The target was a DUF4265 domain-containing protein from Actinomycetes. Every structure and every outcome below was computed, by a model that judges predicted interfaces; nothing was measured at the bench.

Target sequence: MTQDAVHPEPVWRERSDFIIGAPLPEPGRSEQLWARRLGEHRFEVCCVPFFLYDVALGDVVTTDAAYDLVEVRVRSGRSVLRAWFGESPLGRAERDAVAADLAAAGGLLEWSSPNLLAVDAADAAVADAVTARLTAREDRGHLVFEVGSRPGGSSG

Starting binder, the first incumbent: MREIRIPFKSKKSLPFEAAILLREQGIPYRTVKEVRELLARFLSSGDIYELVLTIDEDVELEVKTEDGKILRIKIKR

Predicted complex (target, then binder):
Amino acid sequence: MTQDAVHPEPVWRERSDFIIGAPLPEPGRSEQLWARRLGEHRFEVCCVPFFLYDVALGDVVTTDAAYDLVEVRVRSGRSVLRAWFGESPLGRAERDAVAADLAAAGGLLEWSSPNLLAVDAADAAVADAVTARLTAREDRGHLVFEVGSRPGGSSG
Amino acid sequence: MREIRIPFKSKKSLPFEAAILLREQGIPYRTVKEVRELLARFLSSGDIYELVLTIDEDVELEVKTEDGKILRIKIKR
Repeated sequence: MTQDAVHPEPVWRERSDFIIGAPLPEPGRSEQLWARRLGEHRFEVCCVPFFLYDVALGDVVTTDAAYDLVEVRVRSGRSVLRAWFGESPLGRAERDAVAADLAAAGGLLEWSSPNLLAVDAADAAVADAVTARLTAREDRGHLVFEVGSRPGGSSG
Repeated sequence: MREIRIPFKSKKSLPFEAAILLREQGIPYRTVKEVRELLARFLSSGDIYELVLTIDEDVELEVKTEDGKILRIKIKR
């Protein structure tokens, strides 16, 4: 049984009309992305990627014949940050409070699991605010985080 | 002794994946942060990487590039 990453609550559900695949490093595993179809093999990403790098909400991407993502054609200008809470001293209520704080800063959020939160930032100001909050939490040992995608620079 | 071996198509996922694996082994956040910084400095653009986490009494992380560069970090649990 292949363990694909899926998005049960995509932030742009009503905008989406298709699902595309994105291969992940683990053999046989992919991330299924909600998308809006723009052409035969062109799509707008409608969810906040959990594992895939350098793809953001609103990016226009192309796929191969199997509808697996090949290339980002037009960048939306949005960023993706991801927080992992596993082995954290924070319980469920505290993790929800962190998520609410990120949303109050302007983030759009998707939970992959109780341990993994993906955050979309529509512009640089929101990205800076989300990064500052995640940095403060990471410094306190509450989570580790990464940048999954950002415009104009390398993710890392 | 247990090994977790992950081939990576891109250097981008390796530091975060390593952080998750180390946290799952009980390695403190401060130590994980230091390891991530070492990994970031070690990794170069465009290389395919393999990560091997060896779990015994202590934890050893080995990252090997396609061109044969190796980083080894031994972490006391």

## Design 1: S13K/R23A

Taken on its own, the S13K/R23A design was predicted to bind the target far less tightly than the incumbent, which stayed in place. Both positions lie on the binder's helix 1. In the incumbent, S13 packed against target Y53, while R23 packed on target W84 and hydrogen-bonded to the backbone of target E87. With the edits, the binder could no longer be placed reliably. One likely contributor is that alanine at 23 is too short and too plain to replace arginine's hydrogen bond.

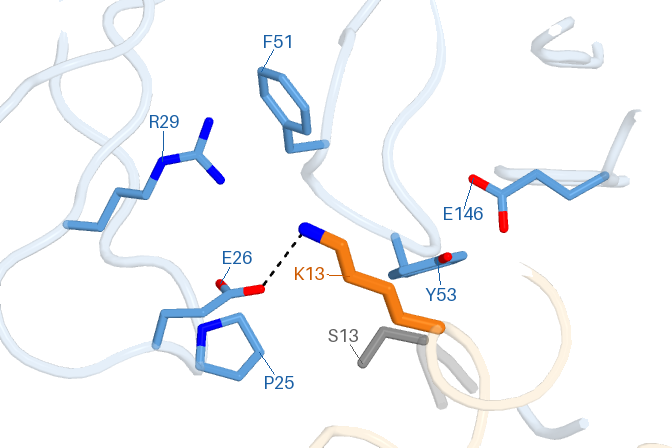
S13K on the binder, with the old side chain in gray, the new one in orange and target residues, including Y53 and E146, in blue. In every panel, a dashed line is a polar contact in that particular model; the description keeps to bonds found in a majority of the models.

## Design 2: F16Y/Y29R/K33S/R36K

Predicted binding after F16Y/Y29R/K33S/R36K was far weaker, and the incumbent was kept. F16, on helix 1, had filled a largely greasy patch of target W84, L116, V144, F145 and E146. On helix 2, Y29 packed along target G141 to V144, K33 paired with target D139, and R36 paired with target E138 and hydrogen-bonded to the backbone of F145. The edited binder had no dependable position on the target. Serine cannot supply the charge K33 offered D139, which may have contributed, but four edits together cannot be told apart.

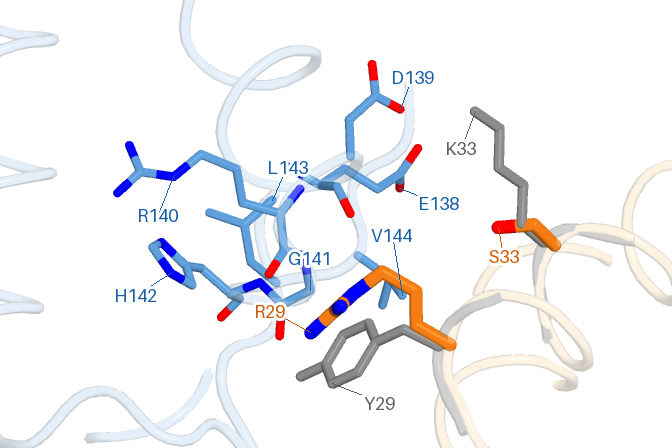
Y29R and K33S, laid onto the earlier design's pose, near target D139, G141, H142 and L143.

## Design 3: F8P/K12R

The F8P/K12R edit seemed to do nothing: predicted binding was about the same, and the incumbent was not replaced. F8 sits in a loop and had no steady contact with the target, either before or after. At position 12 on helix 1, lysine had packed on target Y53 and paired with target D54. Arginine kept both contacts and added a hydrogen bond to the backbone of target V147. The shared positive charge probably explains why the pairing with D54 survived; the extra bond brought no clear predicted gain.

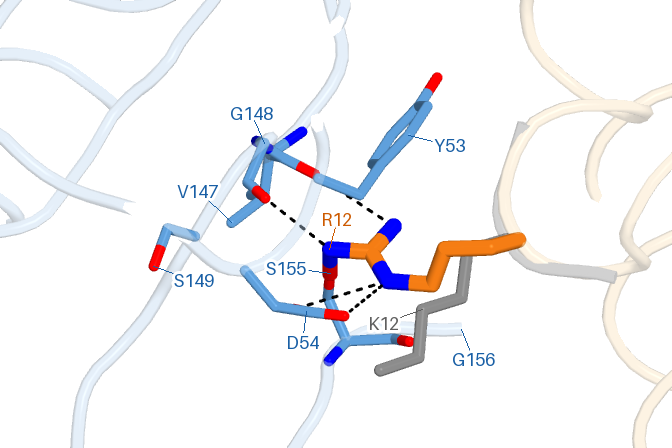
K12R beside target Y53, D54 and V147.

## Design 4: S10D/K12R

Introducing S10D/K12R was predicted to lower binding to the target sharply, so the incumbent remained. S10, in the loop before helix 1, had no steady target contact, and K12 held target Y53 and D54 as before. This time the modelled complex was not trustworthy, so no new contacts can be read from it. K12R had just been tolerated beside F8P, which might cast suspicion on S10D, but the two were not separated here. The old contacts do not explain the drop.

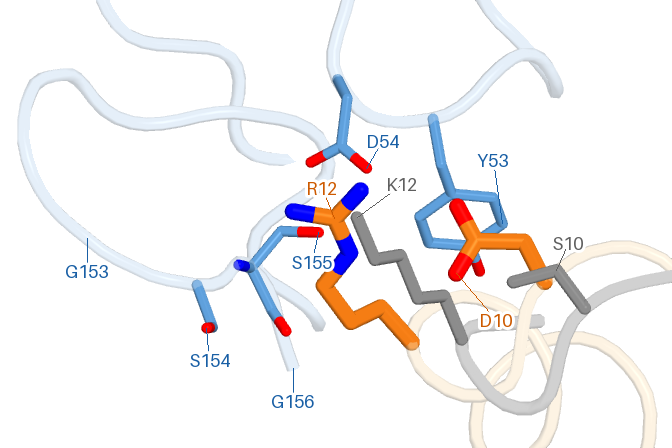
K12R and S10D, laid onto the earlier design's pose, near target Y53, D54 and S155.

## Design 5: S13T/F16Y

As far as binding the target went, S13T/F16Y was computed to be strongly detrimental, and the incumbent stood. On helix 1, S13 touched target Y53, and F16 packed into the patch around target W84, L116 and V144. No reliable arrangement emerged with the edits. Tyrosine is phenylalanine plus a polar hydroxyl, and that polarity may have suited this mostly nonpolar patch poorly. S13T changed at the same time, so the blame stays shared.

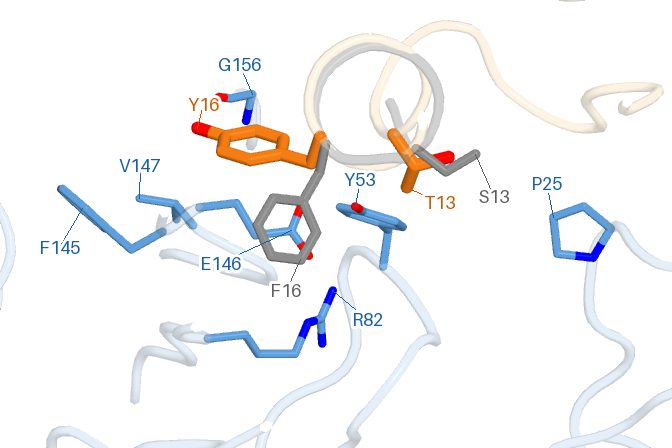
F16Y and S13T, laid onto the earlier design's pose, near target Y53, R82, F145 and E146.

## Design 6: I20V/Y29K

Taken together, I20V/Y29K was predicted to bind the target far less tightly than the incumbent, which was retained. I20, on helix 1, packed on target W84; Y29, on helix 2, lay against target G141, H142, L143 and V144. The model gave no trustworthy docking for the edited binder. Lysine lacks tyrosine's aromatic ring, a plausible loss at a packing position, while valine is merely a smaller nonpolar side chain than isoleucine. The design does not show which edit mattered more.

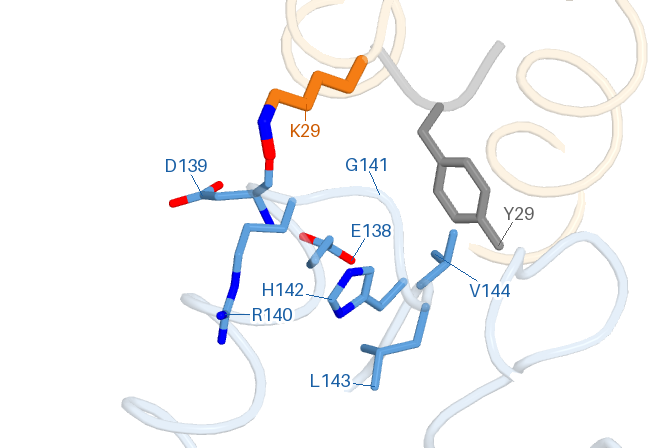
Y29K near target D139, G141, H142, L143 and V144.

## Design 7: I20R/R23Y

Predicted binding after I20R/R23Y was far weaker, leaving the incumbent unchanged. The two residues are near neighbors on helix 1, and both packed on target W84; R23 also hydrogen-bonded to the backbone of target E87. Afterward the binder's placement was unresolved. Position 20 had gained a charge and position 23 had lost one, so the chemistry facing this part of the target was altered twice. That may be the reason, though neither edit was isolated.

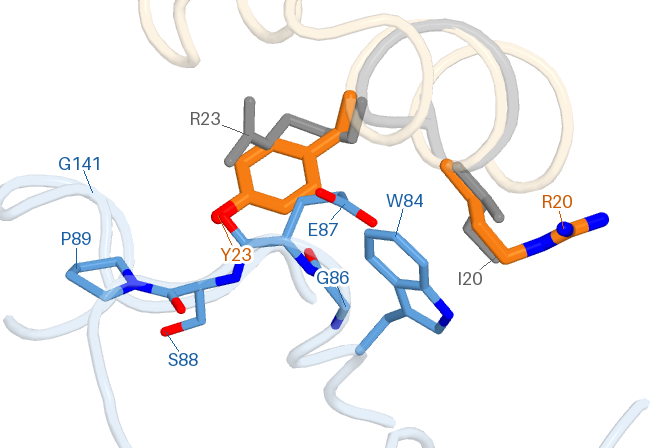
R23Y and I20R, laid onto the earlier design's pose, near target W84, E87 and P89.

## Design 8: R23Q/Y29L

The R23Q/Y29L edit seemed to hurt badly in the predictions, and the incumbent was kept. On helix 1, R23 had used target W84 and the backbone of E87; on helix 2, Y29 had packed along target G141 to V144. No stable picture of the new contacts came out. Glutamine is polar but uncharged, and leucine is greasy but not aromatic, so each replacement kept only part of the original character. That partial match was probably not enough for the pair.

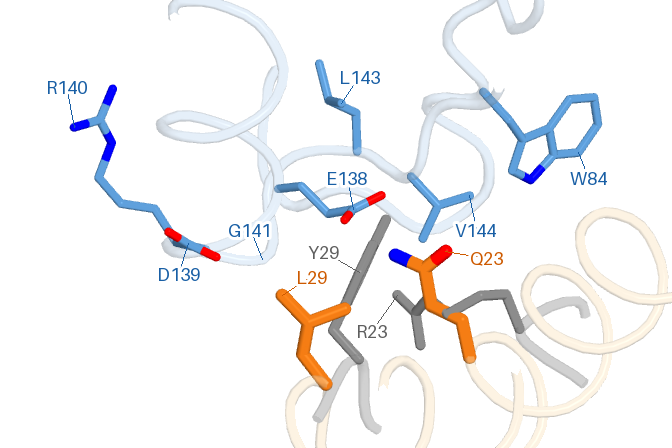
Y29L and R23Q near target W84, G141, L143 and V144.

## Design 9: K12R/S13G/P15R/L71Y

Introducing K12R/S13G/P15R/L71Y was predicted to raise binding to the target, and this design became the new incumbent. On helix 1, R12 kept target Y53 and D54, and also packed on target S154 and S155, with hydrogen bonds to the side chain and backbone of S155. R15 gained a hydrogen bond to the backbone of target G156, where P15 had touched nothing steadily. G13 nearly lost its contact with Y53, and position 71, on strand 4, touched no target residue before or after. The new polar contacts from the two arginines may have outweighed the loss at 13, but the four edits were not separated.

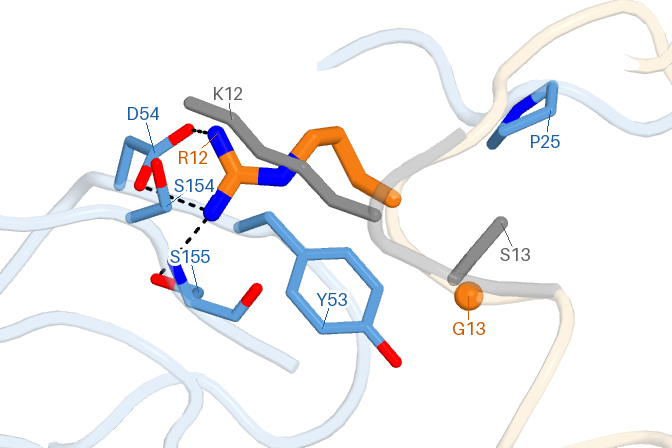
K12R and S13G near target Y53, D54, S154 and S155.

## Design 10: R12Y/R15Q/A19N/Y29F

As far as binding the target went, R12Y/R15Q/A19N/Y29F was computed to be strongly detrimental, so design 9 stayed the incumbent. R12 and R15 had just made their contacts with target D54, S155 and G156; A19, on helix 1, packed on target V144; Y29 kept its place along G141 to V144. The edited complex could not be modelled with confidence. Tyrosine at 12 removes the positive charge facing D54, one likely cost. Y29F removes only a hydroxyl, but its own effect is hidden among the others.

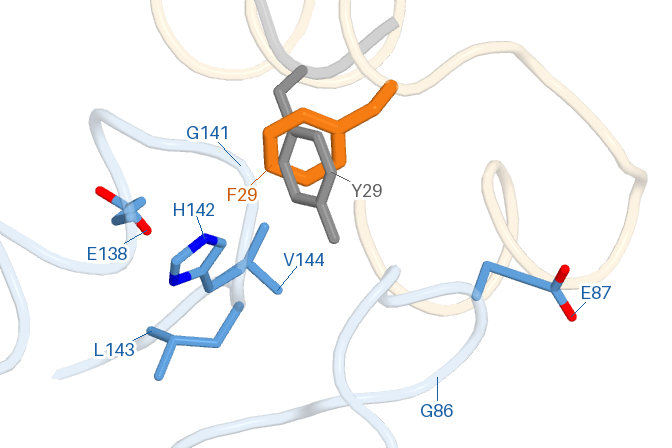
Y29F near target E138, G141, H142, L143 and V144.

## Design 11: E24R/Y29L

Taken as a pair, E24R/Y29L was predicted to bind the target far less tightly than the incumbent, which held. Here the new contacts could be read. R24, on helix 1, still packed on target W84 and now also touched E87. L29, on helix 2, dropped target G141, H142, L143 and V144 and rested on D139 instead. Elsewhere, R12 lost contacts with target S155, and R15 lost its hydrogen bond to the G156 backbone. The shrunken contact at 29 probably mattered, although both edits were present.

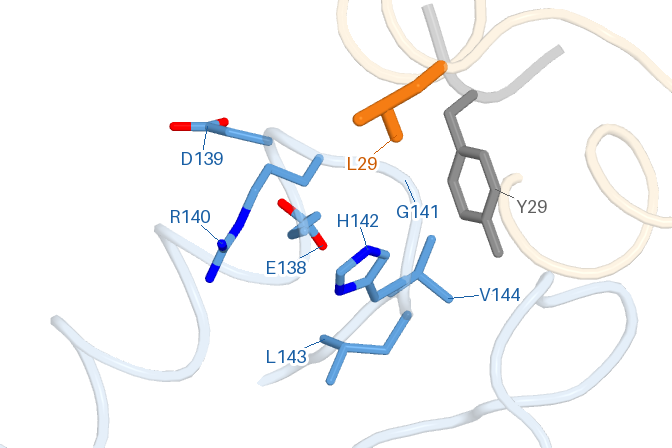
Y29L near target D139, G141, H142, L143 and V144.

## Design 12: I20V/R23N

Predicted binding after I20V/R23N was far weaker, and the incumbent was not replaced. Both helix 1 positions served target W84, with R23 also bonding to the backbone of E87. With valine and asparagine there, the pose was too uncertain to interpret. Asparagine is shorter than arginine and carries no charge, so it was probably a poor stand-in. Valine's smaller bulk may have added to the loss.

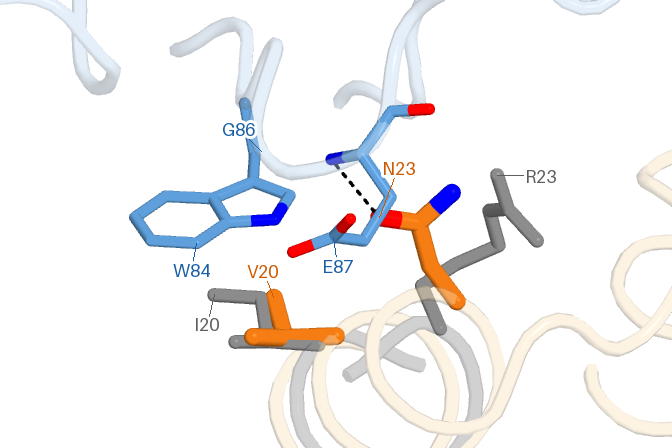
R23N and I20V near target W84, G86 and E87.

## Design 13: R12Q/A19P/E24Q/Y29W

The R12Q/A19P/E24Q/Y29W edit seemed to hurt predicted binding greatly, and the incumbent stayed. Before, R12 bound target D54 and S155, A19 packed on V144, E24 packed on W84, and Y29 covered G141 to V144. None of these could be followed into the new design, whose placement was unreliable. Proline generally fits poorly inside a helix, so A19P is a reasonable suspect. Y29W kept an aromatic ring, but this crowded set cannot show whether tryptophan would be accepted by itself.

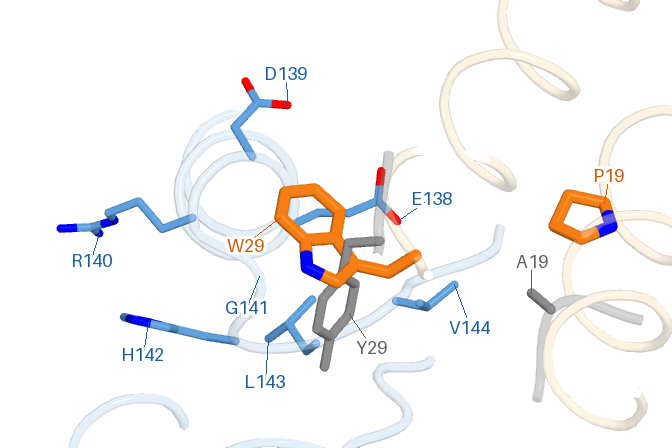
Y29W and A19P near target D139, G141, H142, L143 and V144.

## Design 14: F16H/I20F/E24D/Y29A

Introducing F16H/I20F/E24D/Y29A was predicted to lower binding to the target severely, so the incumbent remained. F16, I20 and E24 all met target W84 from helix 1, F16 also reaching L116, V144, F145 and E146, while Y29 packed on the 141 to 144 stretch. The binder then lacked a believable position. Histidine is more polar than phenylalanine, and alanine is far smaller than tyrosine, so lost nonpolar packing is a likely factor. The individual shares are unknown.

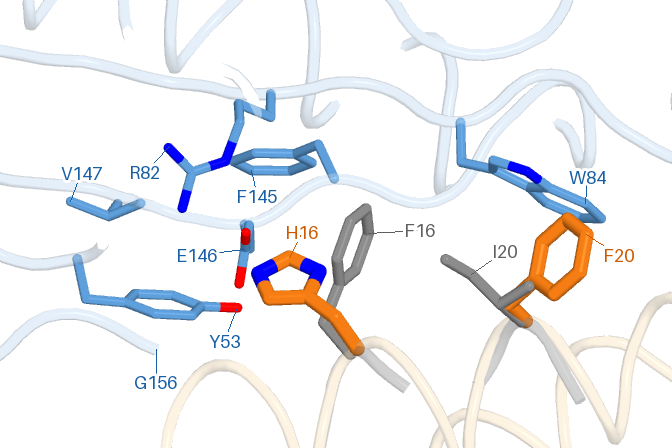
F16H and I20F, laid onto the earlier design's pose, near target R82, W84, F145 and E146.

## Design 15: S10D/E17K

As far as binding the target went, S10D/E17K was predicted to be beneficial, and it became the new incumbent on top of design 9's edits. In the loop, D10 packed on target P25, just as S10 had. On helix 1, E17 had sat near target E26, two negative charges together; K17 formed a salt bridge with it instead. R12 gave up its contacts with the S155 side chain but kept target Y53 and D54. Turning repulsion into attraction at 17 is the likeliest reason for the gain, though S10D came along with it.

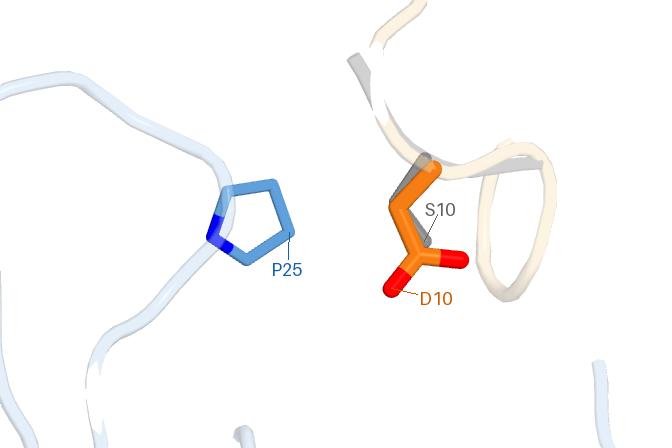
S10D near target P25.

## Design 16: E24W/Y29M

Taken together, E24W/Y29M was predicted to bind the target far less tightly than the incumbent, which was kept. E24 had packed on target W84; W24, despite its size, made only fleeting contact with W84 and E87. M29 still packed on target G141 and V144 but no longer on H142 or L143. Methionine is nonpolar but has no aromatic ring, which may explain the thinner packing. Both positions lost ground, so neither can take the full blame.

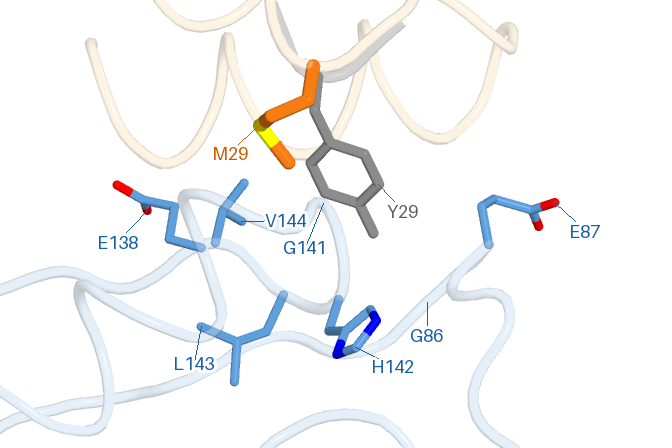
Y29M near target G141, H142, L143 and V144.

## Design 17: F8P/L51V

Predicted binding after F8P/L51V was stronger, and this design became the incumbent. Position 8 is in a loop and position 51 on strand 2; neither had steady contact with the target before or after. The gain therefore cannot be traced to new contacts at the edited residues. An indirect effect on the binder's own shape is possible but not shown. F8P had made no clear difference beside K12R earlier, so its value here is uncertain too.

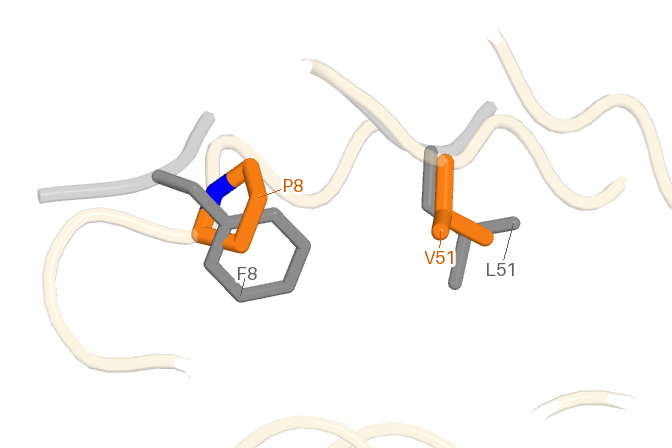
F8P and L51V on the binder, with no target residue close enough to be drawn.

## Design 18: K9P/A19S/E24D/R36Q

The K9P/A19S/E24D/R36Q edit seemed to hurt predicted binding greatly, and the incumbent stood. K9, in the loop, lost its faint touch on target P25 and P27. S19 still packed on target V144. D24 left W84 and sat near E87, another negative charge. On helix 2, Q36 lost both the salt bridge with target E138 and the hydrogen bond to the F145 backbone. Glutamine has no charge to offer E138, a probable cost, but it shared the design with three other edits.

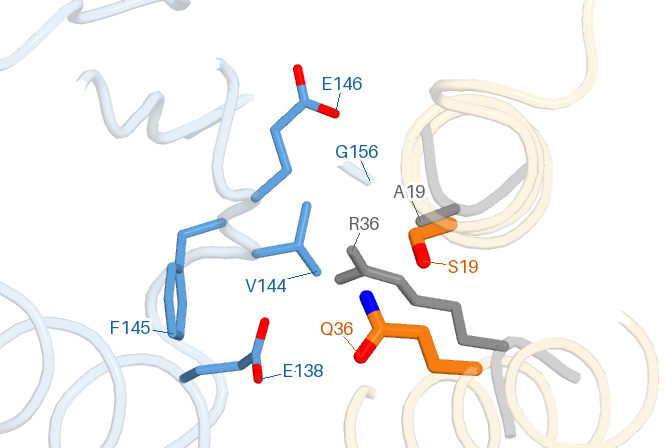
R36Q and A19S near target E138, V144 and F145.

## Design 19: I4V/R12E/I20R/Y29P

Introducing I4V/R12E/I20R/Y29P was predicted to lower binding to the target drastically, so the incumbent was unchanged. I4, on strand 1, had no steady target contact. R12 paired with target D54, I20 packed on W84, and Y29 packed on G141 to V144. The edited binder had no credible pose. Glutamate at 12 would set a negative charge against D54's own, a likely source of trouble, alongside the changes at 20 and 29.

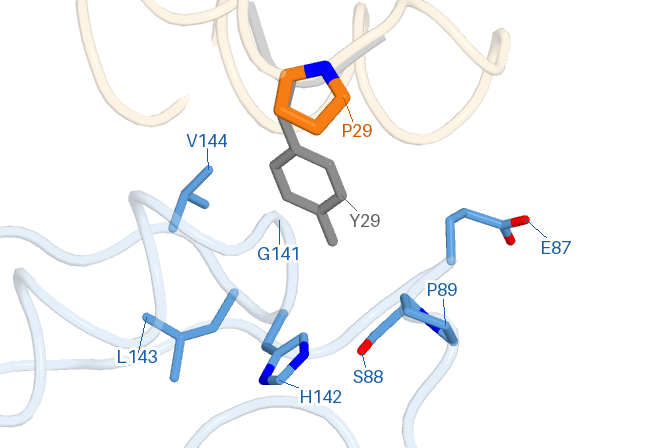
Y29P, laid onto the earlier design's pose, near target G141, H142, L143 and V144.

## The final design

Design 17 was the overall best, with predicted binding far stronger than the starting design's. It carries F8P, S10D, K12R, S13G, P15R, E17K, L51V and L71Y.

Final binder sequence: MREIRIPPKDKRGLRFKAAILLREQGIPYRTVKEVRELLARFLSSGDIYEVVLTIDEDVELEVKTEDGKIYRIKIKR

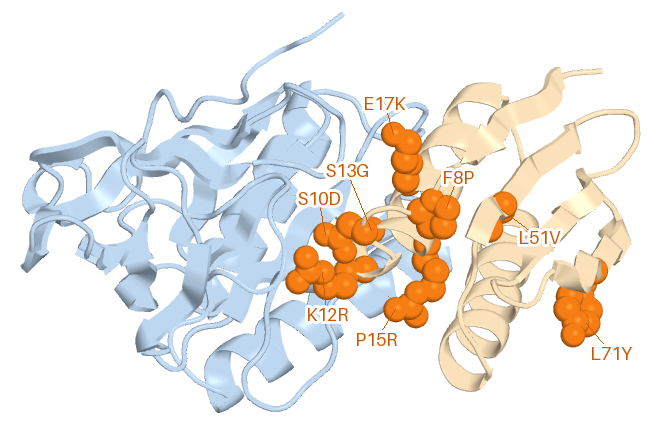
The whole final complex, with the target in pale blue, the binder in pale orange and the side chains that differ from the start as orange spheres.

## What this target wants from a binder

The predictions favor a nonpolar core on helix 1. F16 sits against target W84, L116, V144, F145 and E146, and the more polar tyrosine and histidine appeared only in much weaker designs. I20 packs on W84; designs with valine, phenylalanine or arginine there all fell far behind. A19 packs on V144, and serine kept that contact, though in a losing combination.

Around that core, they favor positive charge in chosen places. R12 meets Y53 and D54. Lysine can do this too, while tyrosine, glutamine and glutamate came only in losing sets. R23 serves W84 and the E87 backbone, and none of its uncharged replacements survived. R36 answers E138 and the F145 backbone. At 17, lysine looks better than glutamate near E26, although that salt bridge is not among the final design's listed contacts.

On helix 2, the predictions favor keeping Y29 against G141 to V144. Every replacement tried there sat in a far weaker design, but always with other edits, so the cost of each alone is unknown. The same caution applies to E24, which packs on W84.

What to avoid, then, is polarity at 16, negative charge facing D54 or E26, and uncharged side chains at 23 and 36. Gains can also come with edits that never touch the target, as F8P/L51V showed, so contacts alone do not tell the whole story.